Biochemist: The site on this bacterial relaxase/mobilization nuclease domain-containing protein poses a chemical problem: a binder has to cover greasy, aromatic side chains while accommodating charged loops nearby.

The target sequence is: MVLIKCKKCSDGFHSNYLYNALDYLHDKEKQLHLGGFGVDPYDLDKTYKQMQFVKNYFHKTQENPLIHFIISFGDEVRKYEKAKAYAVLISTVFKCRYQLIWAVHQKKRGDSLFHIHIIINSVSFVDGKLYDSSKENLSKFCDEVERITGTGCRYYFAGYYSTDDV

The starting minibinder is: MDEFYEFLYSIFNIEQIKELYEDAKKKDEKAALRFLRFVYKLKKAPTDEERNKLIEKYKKKLK

This is the structural model for those sequences.
């Protein structure tokens, strides 16, 4: 079973929330590989500025700054290269509308050896529309992940951002 | 050229545009298709003058 945890900014995380979330993905103790689209993923400050640039252009710097997806595979993914391949394929769901950064993290404990973090800019570079994390859109995202992995997928919401969350 | 569209120009290459276009076509994502056609034309335009004309035309379609 593939699990997608969807994390959104709460009202209490307006300042530095985007920067701190990006910094978490750069955590070198857990990181195996970084990637992205519409950003320079290995340059934290530049990634931040590139995402802010899109928000500023559309005047949406005061909206929810990002959507954070955490994707765990249980025992279905036991090799780094498979986790990386899935990160590349799954991220394509968002590339036509959103800047994104992703990371493959290895966990020492928990139900999954690898998990993938995907952070998308909430503001689309196409038209400035915010990503709608509705049940309909998250179900469509799960359907794409099932198609890509050949494995059943479910999603759920997390109440807040956590640096050690699975 | 408008700084925002210069940014958009810089983050796409033609192979990425073609791949994203086929994906958007399968999903019938009309706004994405219009955008990707626009960026493709930006990449193929021979001069800054032609790029600026494309940008003005695209901005009018967004209104």
């Amino acid at each position: 079973m593939v699990l997608i945890k969807c994390k959104k900014c709460s009202d209490g995380f307006h300042s530095n929330y985007l920067y701190n979330a990006l910094d978490y993905l750069h955590d070198k103790e857990k990181q195996l590989h970084l990637g992205g689209f519409g950003v320079d993923p290995y340059d934290l400050d530049k990634t931040y500025k590139q995402m802010q640039f899109v928000k500023n252009y559309f005047h949406k710097t005061q909206e929810n700054p990002l959507i954070h997806f955490i994707i765990s595979f249980g025992d279905e993914v036991r090799k780094y290269e498979k986790a990386k391949a899935y990160a590349v394929l799954i991220s394509t769901v968002f590339k036509c509308r959103y800047q994104l950064i992703w990371a493959v993290h290895q966990k020492k404990r928990g139900d999954s050896l690898f998990h993938i973090h995907i952070i998308i800019n909430s503001v689309s570079f196409v038209d400035g529309k915010l990503y709608d994390s509705s049940k309909e859109n998250l179900s469509k995202f799960c359907d794409e992940v099932e198609r890509i992995t050949g494995t059943g997928c479910r999603y759920y919401f997390a109440g807040y951002y956590s640096t050690d969350d699975v | 050229m408008d700084e925002f569209y210069e940014f958009l120009y810089s983050i796409f290459n033609i192979e990425q545009i073609k791949e994203l276009y086929e994906d958007a076509k399968k999903k019938d994502e009309k706004a994405a298709l219009r955008f990707l056609r626009f960026v493709y034309k930006l990449k193929k335009a021979p001069t800054d003058e032609e790029r600026n004309k494309l940008i003005e035309k695209y901005k009018k379609k967004l209104k």

Structural biologist: Every structure and binding effect here is a prediction from computer-built interfaces, with nothing measured. Each mutant is compared with the reference, the best design so far.

Biochemist: What do E3P and L8F do in the binder's first helix?

Structural biologist: The modelled interaction gets stronger, and this mutant becomes the reference. Leu8 rested on the target's Phe125 alone, whereas Phe8 also reaches Val54. Pro3 only grazes the target's Phe53, which Glu3 lay against. The larger ring probably fills the hydrophobic patch better, though the two mutations share the credit.

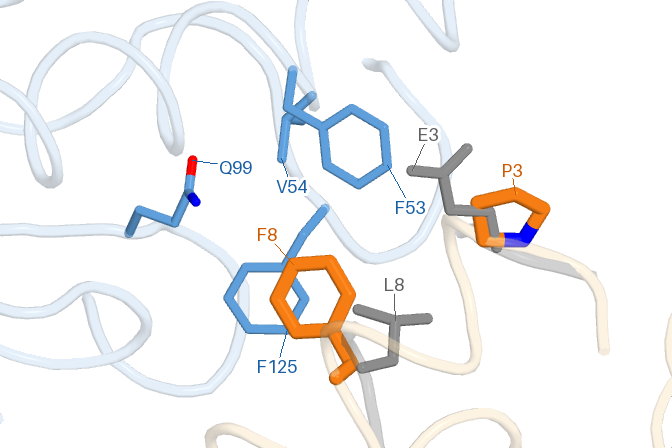
L8F and E3P near the target's Phe53, Val54 and Phe125, with old side chains gray, new ones orange and target residues blue. Here and below, any dashes link polar atoms that lie close in one sampled model; the text counts only contacts that most of the models share.

Biochemist: And L20N in the second helix, with E29D in the following loop?

Structural biologist: They strengthen the modelled interaction, so both enter the reference. Asn20 keeps leucine's contacts with the target's Phe37, Lys95 and Cys96, and its amide adds a hydrogen bond to the Lys95 backbone. The shorter Asp29 preserves the salt bridge to the target's Arg97 and also nestles against it. Either could be responsible.

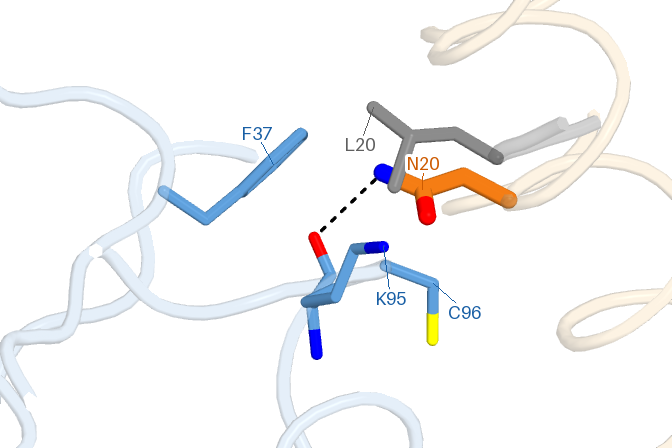
L20N beside the target's Phe37, Lys95 and Cys96.

Biochemist: How about F4I, in the first helix, with D29L?

Structural biologist: The modelled interaction gets much weaker. Phe4 spanned the target's Phe53, Val54, Tyr57, Phe58 and Phe125, but Ile4 retains only Phe53 and Tyr57. Uncharged Leu29 cannot form the salt bridge to Arg97. Both losses plausibly matter, and the reference stands.

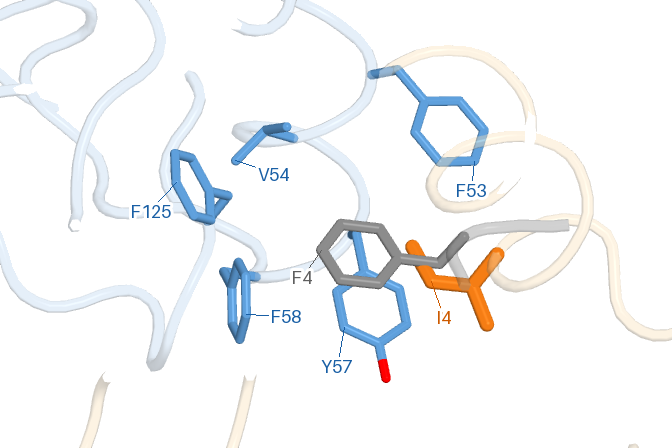
F4I among the target's Phe53, Val54, Tyr57, Phe58 and Phe125.

Biochemist: What about F8W, with A31L in the third helix?

Structural biologist: That pair weakens the modelled interaction and is dropped. Trp8 keeps the target's Phe125 but trades Val54 for Gly38 and Gln99, suggesting that the bulkier ring sits differently. Leu31, like alanine, only skims the target.

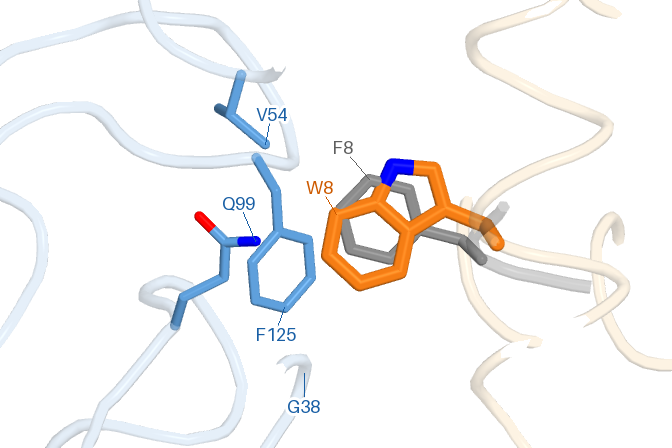
F8W with the target's Gly38, Val54, Gln99 and Phe125.

Biochemist: And P3S with F4Y?

Structural biologist: The modelled interaction is essentially unchanged, so the reference stays. Tyr4 covers the same target helix residues as phenylalanine, exchanging the packing on Phe125 for a hydrogen bond to its backbone. Ser3 is as peripheral as proline. Position 4 seems to accept either ring.

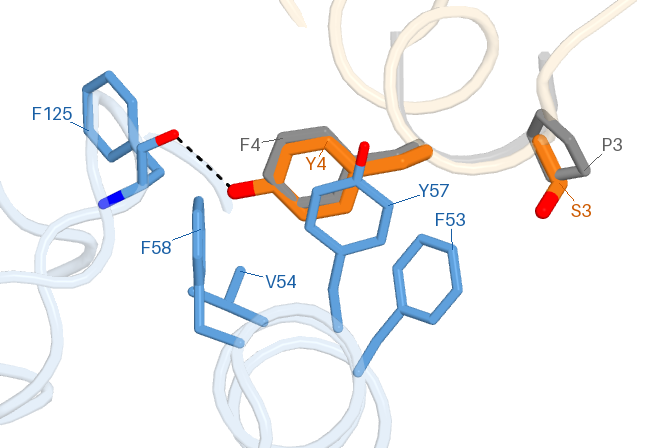
F4Y and P3S near the target's Phe53, Tyr57, Phe58 and Phe125.

Biochemist: What follows from D23S, in the second helix, and D29A?

Structural biologist: A far weaker modelled interaction, and neither is kept. No reliable binding arrangement emerges, so the new contacts cannot be read. Asp23 only brushed the target's Thr92, while Asp29 paired with Arg97, making that lost charge the likelier cause.

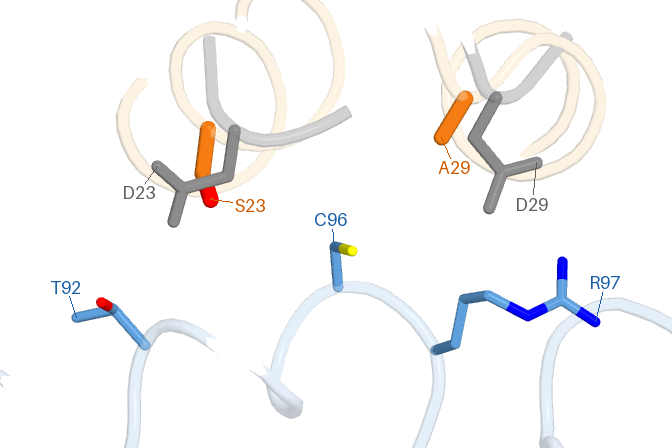
D23S and D29A with the target's Thr92, Cys96 and Arg97.

Biochemist: Take F7S and F8P, neighbours in the first helix.

Structural biologist: The modelled interaction weakens sharply, and the mutant is set aside. Phe7 covered the target's Gln50 and Phe53, and Phe8 its Val54 and Phe125. Now the binder shifts: Ser7 meets Tyr57, Pro8 meets Phe53 and Tyr57, and the binder's Phe4 loses much of its packing. Two rings are gone, and proline may also distort the helix.

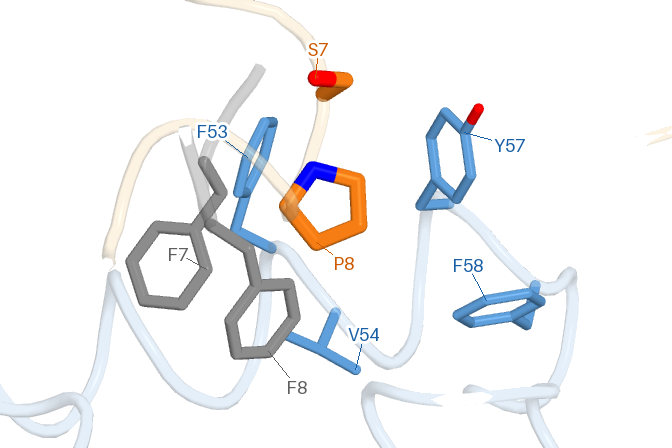
F8P and F7S near the target's Phe53, Val54, Tyr57 and Phe58, with the old binder laid onto the new pose.

Biochemist: What about F12Y, in the loop after that helix, with D23L?

Structural biologist: The modelled interaction holds about level, leaving the reference in place. Tyr12 lies against the target's Phe37 and Phe125, as phenylalanine did. Leu23 settles onto the target's Thr92 and Lys95, but the extra contact brings no net gain here.

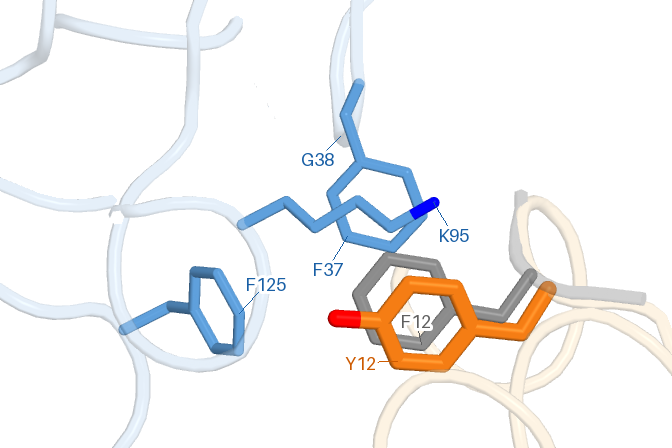
F12Y beside the target's Phe37, Gly38, Lys95 and Phe125.

Biochemist: And I11W with F12L?

Structural biologist: Together they make the modelled interaction weaker and are not kept. Ile11 lay on the target's Gly38 and Val39, whereas Trp11 contacts Phe37 and Gly38. Leu12 keeps Phe37 but loses Phe125. The binder's Gln16 and Asn20 also leave Phe37, so the large indole may be crowding that area.

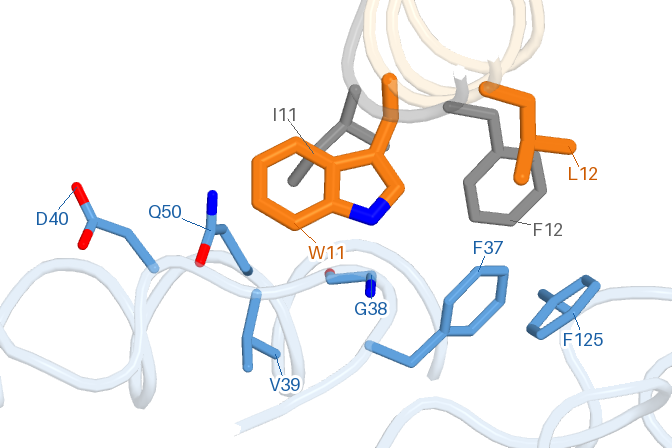
I11W and F12L near the target's Phe37, Gly38, Val39 and Phe125.

Biochemist: What happens with Y5F and F8L in the first helix?

Structural biologist: The modelled interaction gets weaker, so the reference remains. Either ring at position 5 makes only a glancing contact with the target's Tyr57. Leu8, however, loses Val54 and scarcely reaches Phe125. With leucine apparently too small and tryptophan too large, phenylalanine looks the best fit.

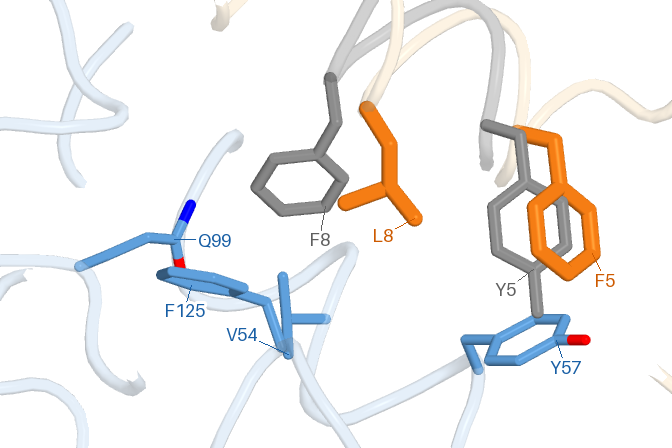
F8L and Y5F with the target's Val54, Tyr57 and Phe125.

Biochemist: And F4L, with E19V in the second helix?

Structural biologist: These are dropped, as the modelled interaction becomes much weaker. Leu4 retains the target's Phe53, Tyr57 and Phe58 but misses Val54 and Phe125. Val19 gives up glutamate's salt bridge to the target's Lys95. As with isoleucine, ring and charge disappear together, so their costs cannot be separated.

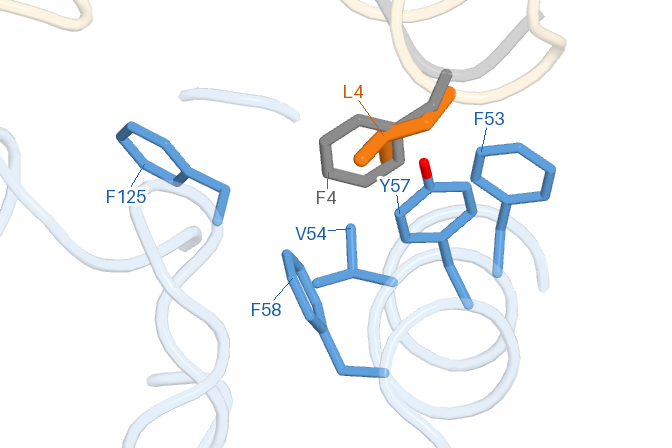
F4L among the target's Phe53, Val54, Tyr57, Phe58 and Phe125.

Biochemist: How do Q16P in the second helix and F35L in the third fare?

Structural biologist: They greatly weaken the modelled interaction, and the reference stands. Gln16 rested on the target's Phe37, and Phe35 on its Phe125 and Val126, but the mutant cannot be placed with confidence. Proline could disturb the helix, or leucine could leave a hydrophobic gap.

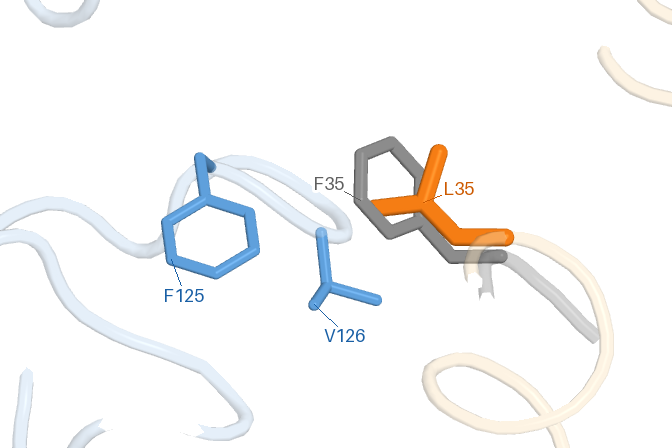
F35L beside the target's Phe125 and Val126.

Biochemist: What about D2E, near the binder's N-terminus, with D23L?

Structural biologist: The modelled interaction gets stronger, making this the reference. Neither acid at position 2 has a lasting target contact. Leu23 again covers the target's Thr92 and Lys95, and the binder's Glu19 packs against Lys95, although Phe4 loses Phe125. Leucine plausibly suits threonine's methyl group and lysine's hydrocarbon stem. Still, D23L gave no gain alongside F12Y, and the contacts do not explain the difference.

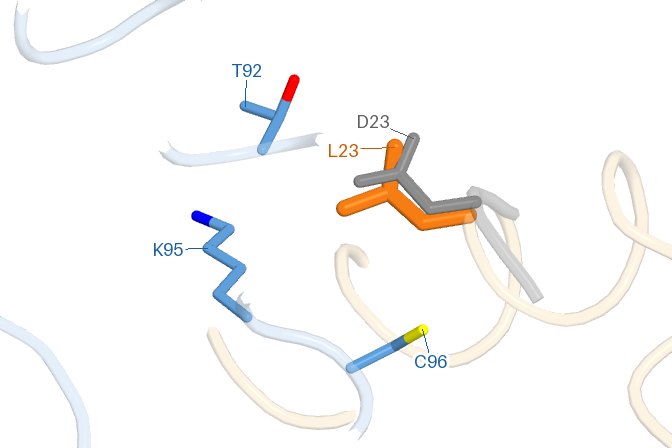
D23L beside the target's Thr92, Lys95 and Cys96.

Biochemist: And L33T in the third helix, with K63Q at the C-terminus?

Structural biologist: There is no appreciable change in the modelled interaction, and neither is adopted. Neither position steadily touches the target, before or after. Elsewhere, the binder's Phe4 leaves Phe53 and its Tyr5 loses a hydrogen bond to Tyr57, without evident cost.

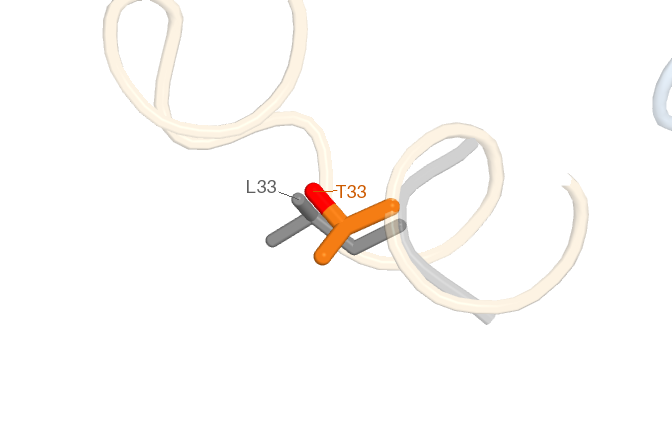
L33T, with no target residue close enough to be drawn.

Biochemist: What do F12M and K61E, the latter in the fourth helix, do?

Structural biologist: They leave the modelled interaction about the same, so the reference holds. Position 61 has no steady target contact. Met12 keeps the target's Phe37 and loses Phe125, as leucine did, which suggests that this loss alone does not explain the I11W and F12L result.

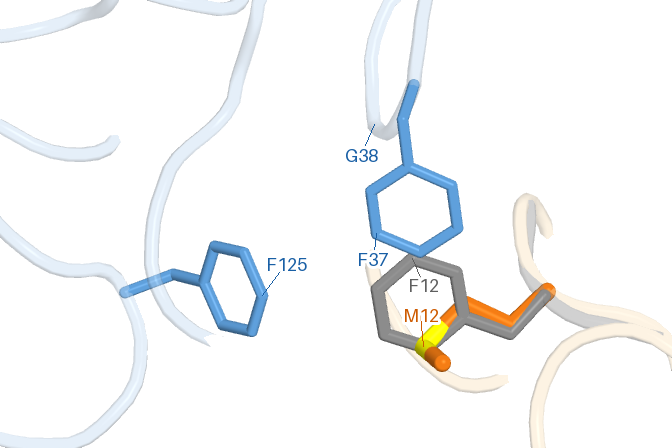
F12M near the target's Phe37, Gly38 and Phe125.

Biochemist: And E19W, with A32Y in the third helix?

Structural biologist: The modelled interaction turns far weaker, and both are discarded. Trp19 loses the salt bridge to the target's Lys95 and finds no stable partner. Tyr32 presses on the target's Cys96 and Val126, which alanine only brushed, while the binder's Phe7 leaves Phe53 and its Ile11 leaves Gly38 and Val39. The added bulk may pry the binder out of position, compounding the lost charge.

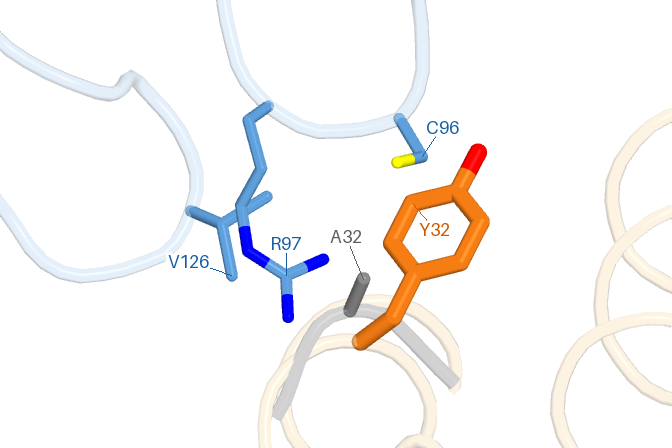
A32Y beside the target's Cys96, Arg97 and Val126.

Biochemist: Which design comes out best overall?

Structural biologist: The reference carrying D2E, E3P, L8F, L20N, D23L and E29D. Its modelled interaction is far stronger than the starting design's, and its interface is predicted with confidence.

Its sequence is: MEPFYEFFYSIFNIEQIKENYELAKKKDDKAALRFLRFVYKLKKAPTDEERNKLIEKYKKKLK

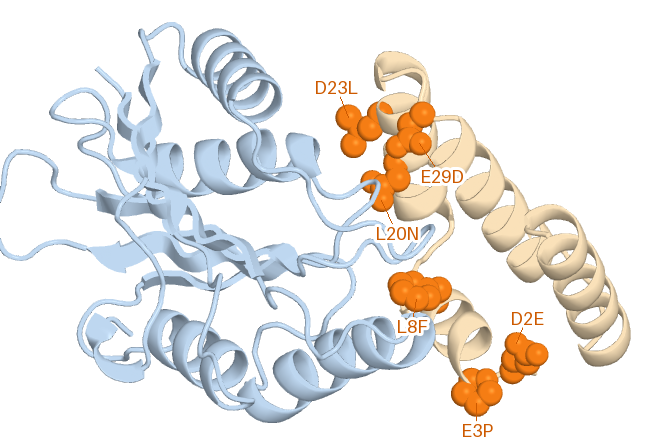
The whole final complex, with the target pale blue, the binder pale orange and side chains that differ from the start as orange spheres.

Biochemist: So what does this target want from a binder?

Structural biologist: The predictions favor an aromatic core: phenylalanine or tyrosine at binder position 4 and phenylalanine at 7, 8 and 35, covering the target's Phe53, Val54, Tyr57, Phe58 and Phe125. Ile11 suits the target's Gly38 and Val39, while position 12 accepts phenylalanine, tyrosine or methionine against Phe37. Along the charged loop, they favor the binder's Glu19 and Asp29 opposite Lys95 and Arg97, Asn20 bonding to the backbone, and perhaps Leu23 over Thr92.

Since the mutations came in pairs, individual effects remain inferences. The predictions argue against removing either of those acids, shrinking the rings at 4, 7, 8 or 35, adding bulky rings at 11 or 32, and placing tryptophan at 8 or proline at 8 or 16.